# Nanobody variants against a bacterial polymerase beta nucleotidyltransferase domain-containing protein

The target is a polymerase beta nucleotidyltransferase domain-containing protein from Bacteria.

Target sequence: MDHMIVQCLREAVPDLLAVYRFGSFGTDAERLESDLDIAFLAEASPSHVKRWRLAQEMATMFGREVDLIDLAQATTVFRMQVIAHGRRIWCADEVRVETYADYVFSSYARLNEERRWILQDIRERGNIYGG

Starting nanobody, numbered sequentially along the chain: EVQLVESGGGLVKPGGSLRLSCAASGFTFSDSFMFWFRQAPGKEREFVSAISGDGYTYYADSVKGRFTISRDNAKNSLYLQMNSLRAEDTAVYYCVTTARVGGDLDLYWGQGTLVTVSS

Backbone model:
Amino acid sequence: MDHMIVQCLREAVPDLLAVYRFGSFGTDAERLESDLDIAFLAEASPSHVKRWRLAQEMATMFGREVDLIDLAQATTVFRMQVIAHGRRIWCADEVRVETYADYVFSSYARLNEERRWILQDIRERGNIYGG
Amino acid sequence: EVQLVESGGGLVKPGGSLRLSCAASGFTFSDSFMFWFRQAPGKEREFVSAISGDGYTYYADSVKGRFTISRDNAKNSLYLQMNSLRAEDTAVYYCVTTARVGGDLDLYWGQGTLVTVSS
Repeated sequence: MDHMIVQCLREAVPDLLAVYRFGSFGTDAERLESDLDIAFLAEASPSHVKRWRLAQEMATMFGREVDLIDLAQATTVFRMQVIAHGRRIWCADEVRVETYADYVFSSYARLNEERRWILQDIRERGNIYGG
Repeated sequence: EVQLVESGGGLVKPGGSLRLSCAASGFTFSDSFMFWFRQAPGKEREFVSAISGDGYTYYADSVKGRFTISRDNAKNSLYLQMNSLRAEDTAVYYCVTTARVGGDLDLYWGQGTLVTVSS
């Protein structure tokens, strides 16, 4: 139950902004023993030890392995994966969370442009205006 | 192979409207996360709007209230309705999707369509 996940995180993580589910849990592909994949955004990141401890406590509570990810400590690629392909189950402040998502989209586009350097030789600026 | 083809760009006066379209093929469109980005001359590519497979929408602050993103999964098409256009909206607009290839998540970009807003 997503409500119980959110309650656990709100109690343990000060200034929680958003909670996301990702992976197969809660989908048609879900199996009873699937991992519980959770990502969160907060104003202040909890310590690695605190996050690990919380994940173990939640695993005991829900009877599943818990993968608990702090988006502030994640890569741009992973942030994008969670926002684009995950499911947001809770949000404290729509404006602040949407602003964060905008930064992730823009950052990911910049990163992806660096990966496309081979293709840049084919696409010249003149072709864009010529079309 | 992922293909994205934009259309509907053109010259329009400030305060005017345009509707951009993007025809998509080579992937499962109904599940896809779709974007509009734009690039003005001499500037970096800028996020404009996005829509999830479930229809949840995102807008940059600069376009909220003026632009509307939508999709038609039956036609594999993405749209951007642009109203109350301003000179600063002048840019090449790109249809973009994200897909996983070989385990890596990547962005796929269309050719772009030019929108010019001038008095």

All structures and effects here are computed, not measured, and come from comparing predicted interfaces.

## Mutant 1: D106G

D106G, in CDR3 of the nanobody, is predicted to bind more weakly than the starting design. Glycine removes a negative charge and makes the backbone more flexible. Neither version is placed reliably on the target, so contacts cannot explain the loss. The starting sequence remains the working design.

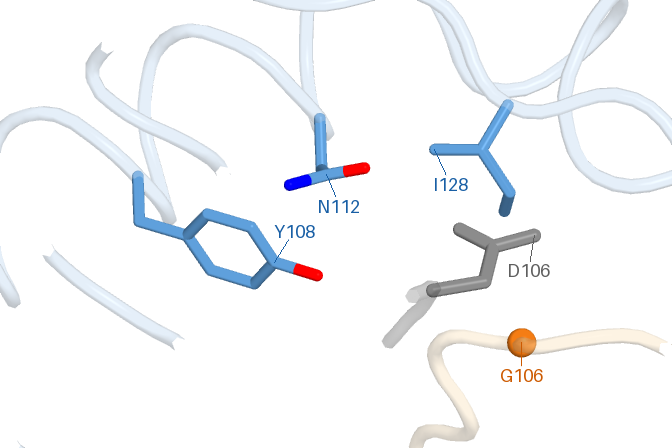
D106G near target Y108, N112 and I128, with the old side chain in gray, the new one in orange and target residues in blue. Each close-up shows one of several predicted models, with close polar atoms joined by dashes; the text goes by what most predictions agree on, which may be fewer bonds.

## Mutant 2: F33I

With F33I in CDR1, the nanobody is expected to be a weaker binder. A flat aromatic ring gives way to a smaller, branched side chain, but the binding geometry is uncertain both before and after, so no particular contact can be blamed. F33 stays.

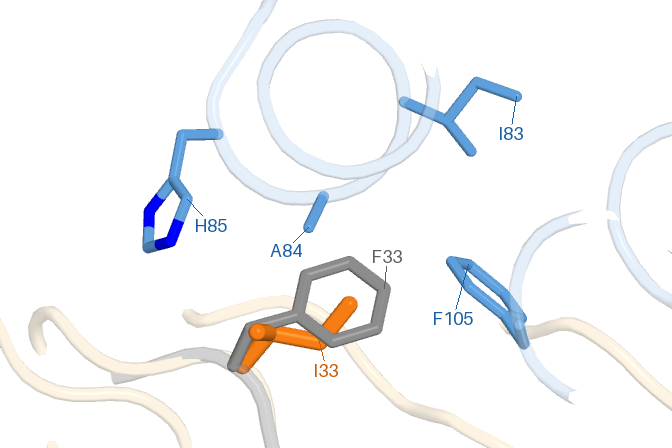
F33I shown with target I83, A84, H85 and F105.

## Mutant 3: R100L

The CDR3 mutant R100L is predicted to bind far more tightly. The nanobody now settles into a well-defined position, in which L100 only grazes target H85.

So slight a contact hardly accounts for so large a gain. The benefit may lie mostly in removing arginine, whose long, charged side chain is costly to bury without a partner. R100L enters the working design.

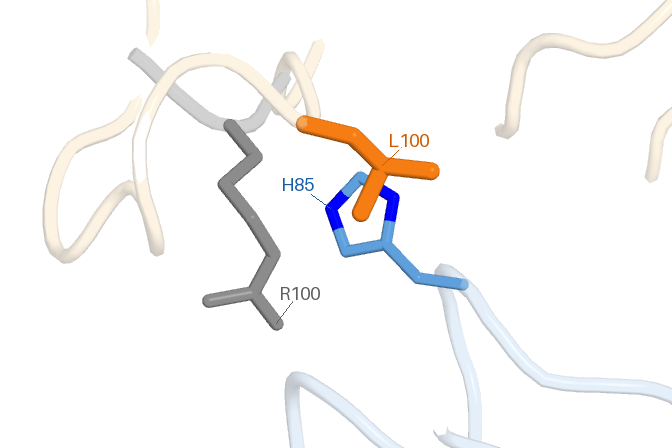
R100L beside target H85, with the previous binder superimposed on the new pose.

## Mutant 4: Y56I

Y56I, in CDR2, is expected to make a stronger binder. Both tyrosine and isoleucine lie against target R88, so the gain comes with no new partner. A compact aliphatic group may fit the hydrocarbon stem of that arginine better than a bulky ring does, though the contacts do not establish this. The working design now carries Y56I and R100L.

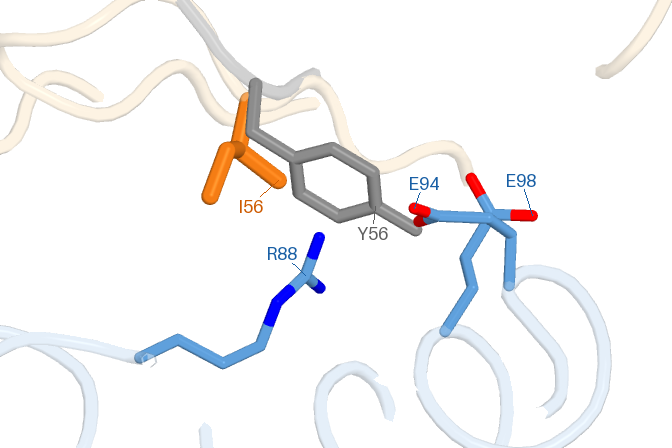
Y56I with target R88, E94 and E98.

## Mutant 5: F33T

The nanobody is predicted to bind more weakly with F33T in CDR1. In the working design, F33 covers a hydrophobic patch made of target I83, A84 and F105. Threonine still touches A84 and hydrogen bonds to its backbone, but reaches neither I83 nor F105. Meanwhile, target H85 trades its contact with binder L100 for one with binder L105.

The new hydrogen bond apparently does not repay the lost nonpolar contact, and the substitution is dropped.

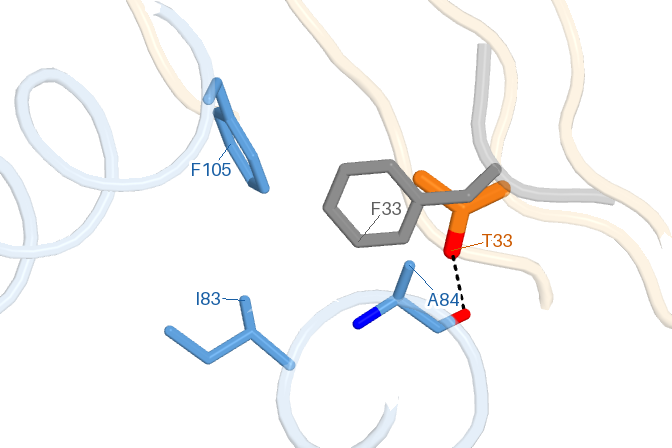
F33T next to target I83, A84 and F105.

## Mutant 6: L100I

L100I changes the same CDR3 position as R100L, and the mutant is predicted to bind more tightly. In the working design leucine rests on target H85; isoleucine keeps that contact and also meets target Q81.

The two side chains are isomers, which points to shape as the cause: branching closer to the backbone seems to suit these neighbouring turns of the target helix. I100 is carried forward along with I56.

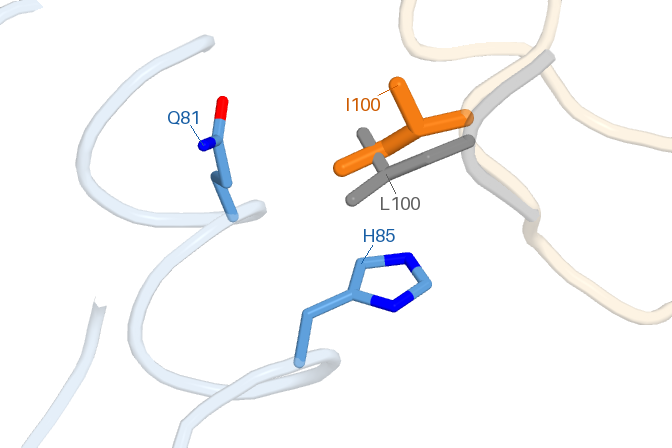
L100I alongside target Q81 and H85.

## Mutant 7: F33W

The CDR1 mutant F33W is expected to be a much weaker binder. Phenylalanine sits against target I83, A84 and F105, whereas with tryptophan the nanobody no longer has a dependable placement. The larger double ring may be too bulky for the space, which would mean that aromatic character alone is not enough here. The working design keeps F33.

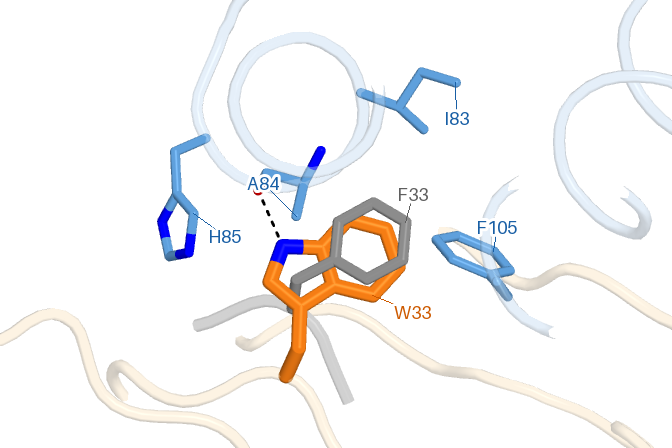
F33W among target I83, A84, H85 and F105.

## Mutant 8: F33I

F33I, now made in the design carrying I56 and I100, is predicted to bind far more weakly. Isoleucine retains target A84 and F105 but loses I83. Elsewhere, binder T98 comes away from target M80, and binder L105 picks up target H85.

Taken with threonine and tryptophan, this suggests that the patch selects for the size and flat shape of phenylalanine, since even other hydrophobic residues fare poorly. The substitution is not kept.

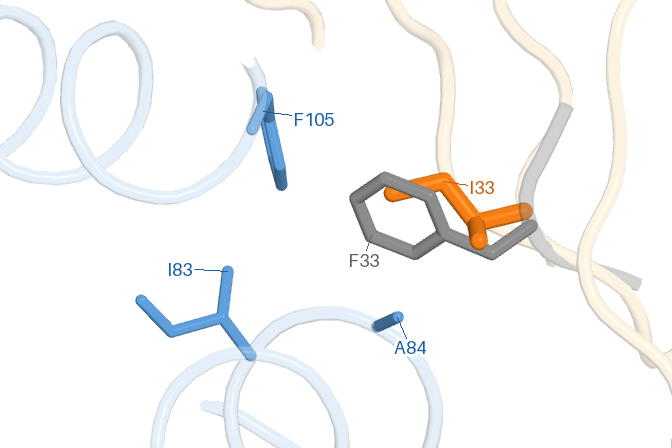
F33I with target I83, A84 and F105.

## Mutant 9: F35L

F35L, in CDR1, leaves predicted binding about the same. F35 contacts target M80 and F105, while leucine reaches only F105. Binder F37 gains a contact with target F105, however, and binder K64 gains one with target E98. These may offset the loss of M80. With no clear advantage for leucine, F35 remains in the working design.

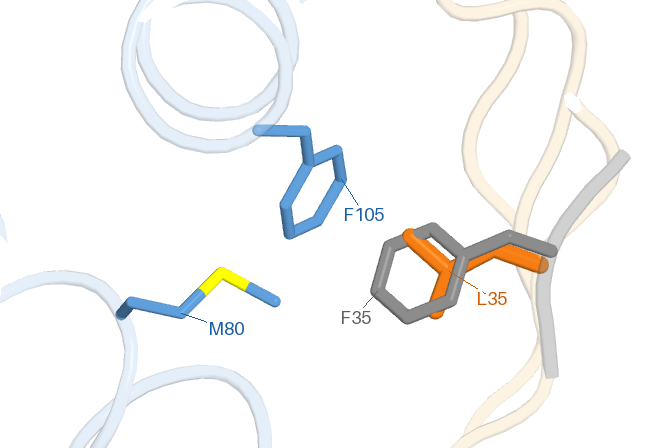
F35L near target M80 and F105.

## Mutant 10: T98Y

A weaker binder is expected from T98Y in CDR3. Threonine nestles against target M80 and H85. Tyrosine keeps M80, gives up H85 and extends to target Q81, A84 and Y108. Binder L105 also gains target H85, and binder D106 forms a hydrogen bond to target Y108.

In exchange, binder F33, I100 and L105 lose target I83, Q81 and M80, respectively, and binder R45 comes close to target R116, another positive charge. The large ring appears to make its own contacts at the expense of its neighbours' fit. T98 stays.

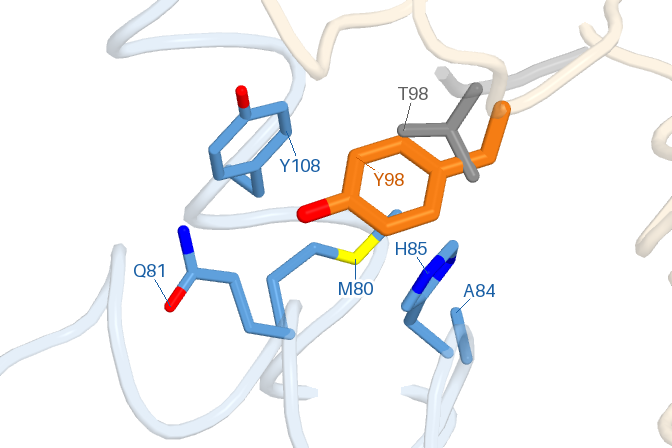
T98Y with target M80, Q81, A84, H85 and Y108.

## Mutant 11: Y58H

With Y58H in CDR2, the nanobody is predicted to bind much more weakly. Y58 lies along a target helix, touching E98, A101 and F105, while the histidine mutant cannot be positioned with any certainty. Histidine is smaller and more polar, and probably cannot cover the same stretch of helix. The working design is unchanged.

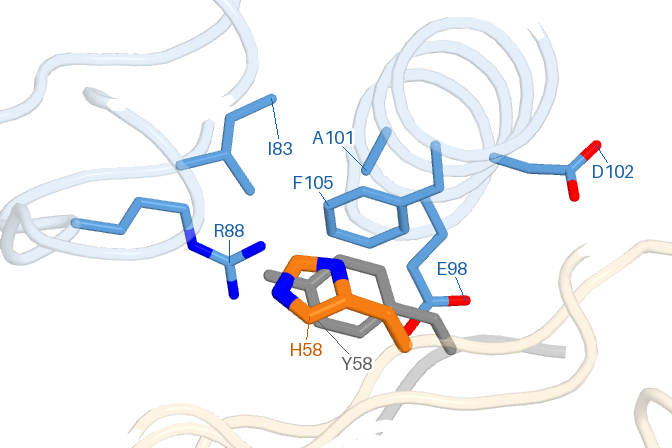
Y58H and surrounding target residues, including E98, A101 and F105.

## Mutant 12: T98A

T98A, in CDR3, is expected to give a far weaker binder. Alanine makes a backbone hydrogen bond to target H85 but lacks threonine's close fit against target M80 and H85. Binder I100 also loses touch with target Q81.

Since both alanine and tyrosine fall short, the position seems to need a side chain of modest size that fills the gap without disturbing its neighbours. Threonine is retained.

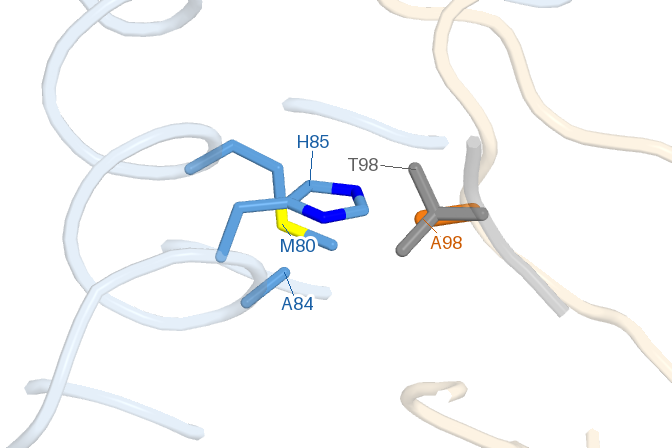
T98A beside target M80, A84 and H85.

## Mutant 13: L107F

The CDR3 mutant L107F is predicted to bind about as tightly as the working design. Leucine leans on target Y108, A109 and N112. Phenylalanine preserves these contacts and adds target M80, while binder L105 gains target V77.

The site evidently has room for a larger hydrophobic group, but the added contacts bring no clear benefit, perhaps because leucine already covers the surface that matters. L107 is kept.

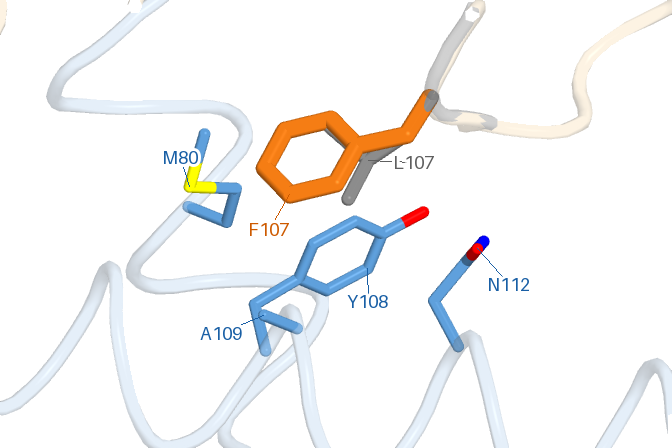
L107F with target M80, Y108, A109 and N112.

## Mutant 14: Y58N

Y58N in CDR2 is expected to be a much weaker binder. Tyrosine's contacts with target E98, A101 and F105 give way to a complex too uncertain to interpret. Asparagine, like histidine, is shorter and more polar than tyrosine, so both results suggest that this part of the target needs a broad aromatic face. Neither separates the role of the ring from that of its hydroxyl. Y58 stays.

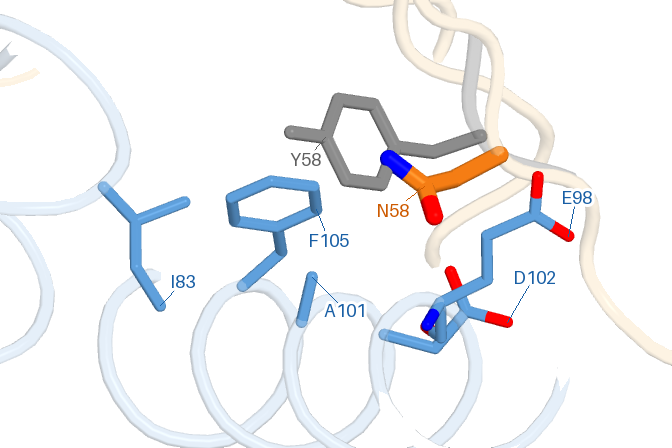
Y58N near target I83, E98, A101, D102 and F105.

## Mutant 15: D54S

Predicted binding is essentially unchanged by D54S in CDR2. Aspartate only brushes target R87, and serine has no consistent contact with the target. Although aspartate and arginine carry opposite charges, this marginal pairing appears to contribute little. The working design keeps D54.

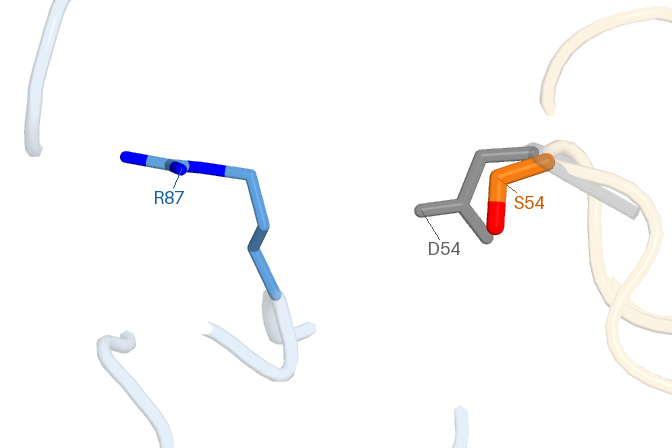
D54S shown with target R87.

## Mutant 16: L107K

With L107K in CDR3, the nanobody is predicted to bind far more weakly. Leucine sits against target Y108, A109 and N112, whereas the mutant docks differently, with its lysine against target T60.

As phenylalanine is tolerated here, charge is a likelier cause than size: burying an amino group on this uncharged surface would be costly. The substitution is not carried forward.

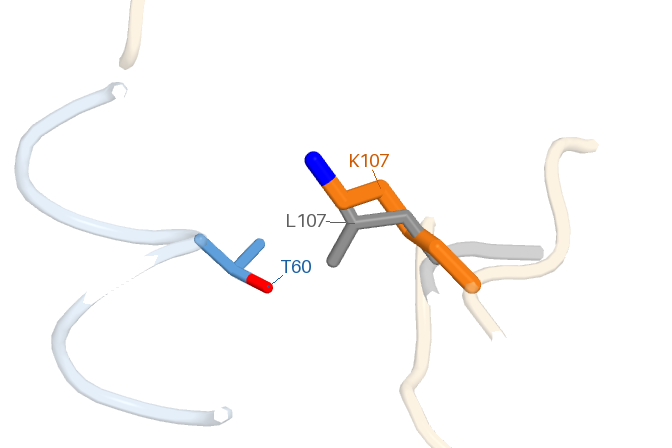
L107K and target T60, with the previous binder superimposed on the new pose.

## The design with Y56I and R100I

The best design of the series differs from the start by Y56I and R100I, the latter by way of leucine. It is expected to be a far stronger binder than the starting nanobody, and its interface is modelled with confidence.

Final sequence: EVQLVESGGGLVKPGGSLRLSCAASGFTFSDSFMFWFRQAPGKEREFVSAISGDGITYYADSVKGRFTISRDNAKNSLYLQMNSLRAEDTAVYYCVTTAIVGGDLDLYWGQGTLVTVSS

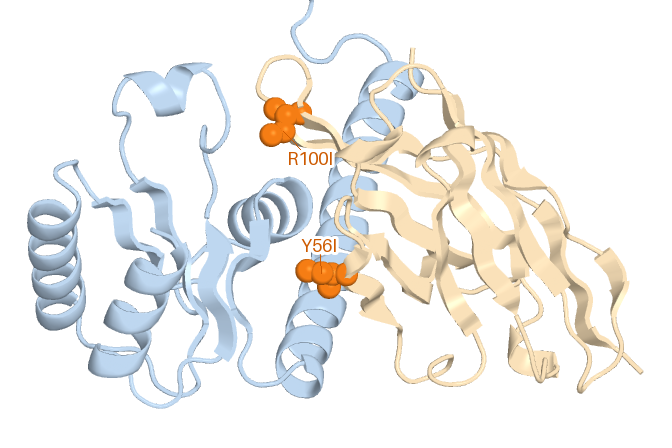
The whole final complex, with the target in pale blue, the binder in pale orange and the side chains changed by Y56I and R100I as orange spheres.

## What this target wants from a binder

The predictions favor closely fitted, mostly hydrophobic side chains against a largely helical surface. Target F105 is a focal point, surrounded by binder F33, F35, F47, A50 and Y58. Of the residues tried, phenylalanine is best at binder position 33, where it also covers target I83 and A84, and tyrosine is best at 58, along target E98 and A101.

In CDR3, the predictions favor threonine at 98 against target M80 and H85, isoleucine at 100 against target Q81 and H85, and leucine or phenylalanine at 107 against target Y108, A109 and N112. In CDR2, isoleucine is preferred to tyrosine at 56, beside target R88. Binder position 35 tolerates leucine, and 54 tolerates serine.

Polar contacts complete the modelled interface. Binder E44, R45 and K64 form salt bridges with target R110, E113 and E98, respectively, though no mutant tests them. Binder D106 hydrogen bonds to target N112 and, through its backbone, to Y108.

The predictions argue against arginine at binder position 100, lysine at 107, glycine at 106, smaller polar residues at 58, and shrinking or enlarging 33 or 98. They give little reason to add a contact or hydrogen bond if it disturbs the fit already in place.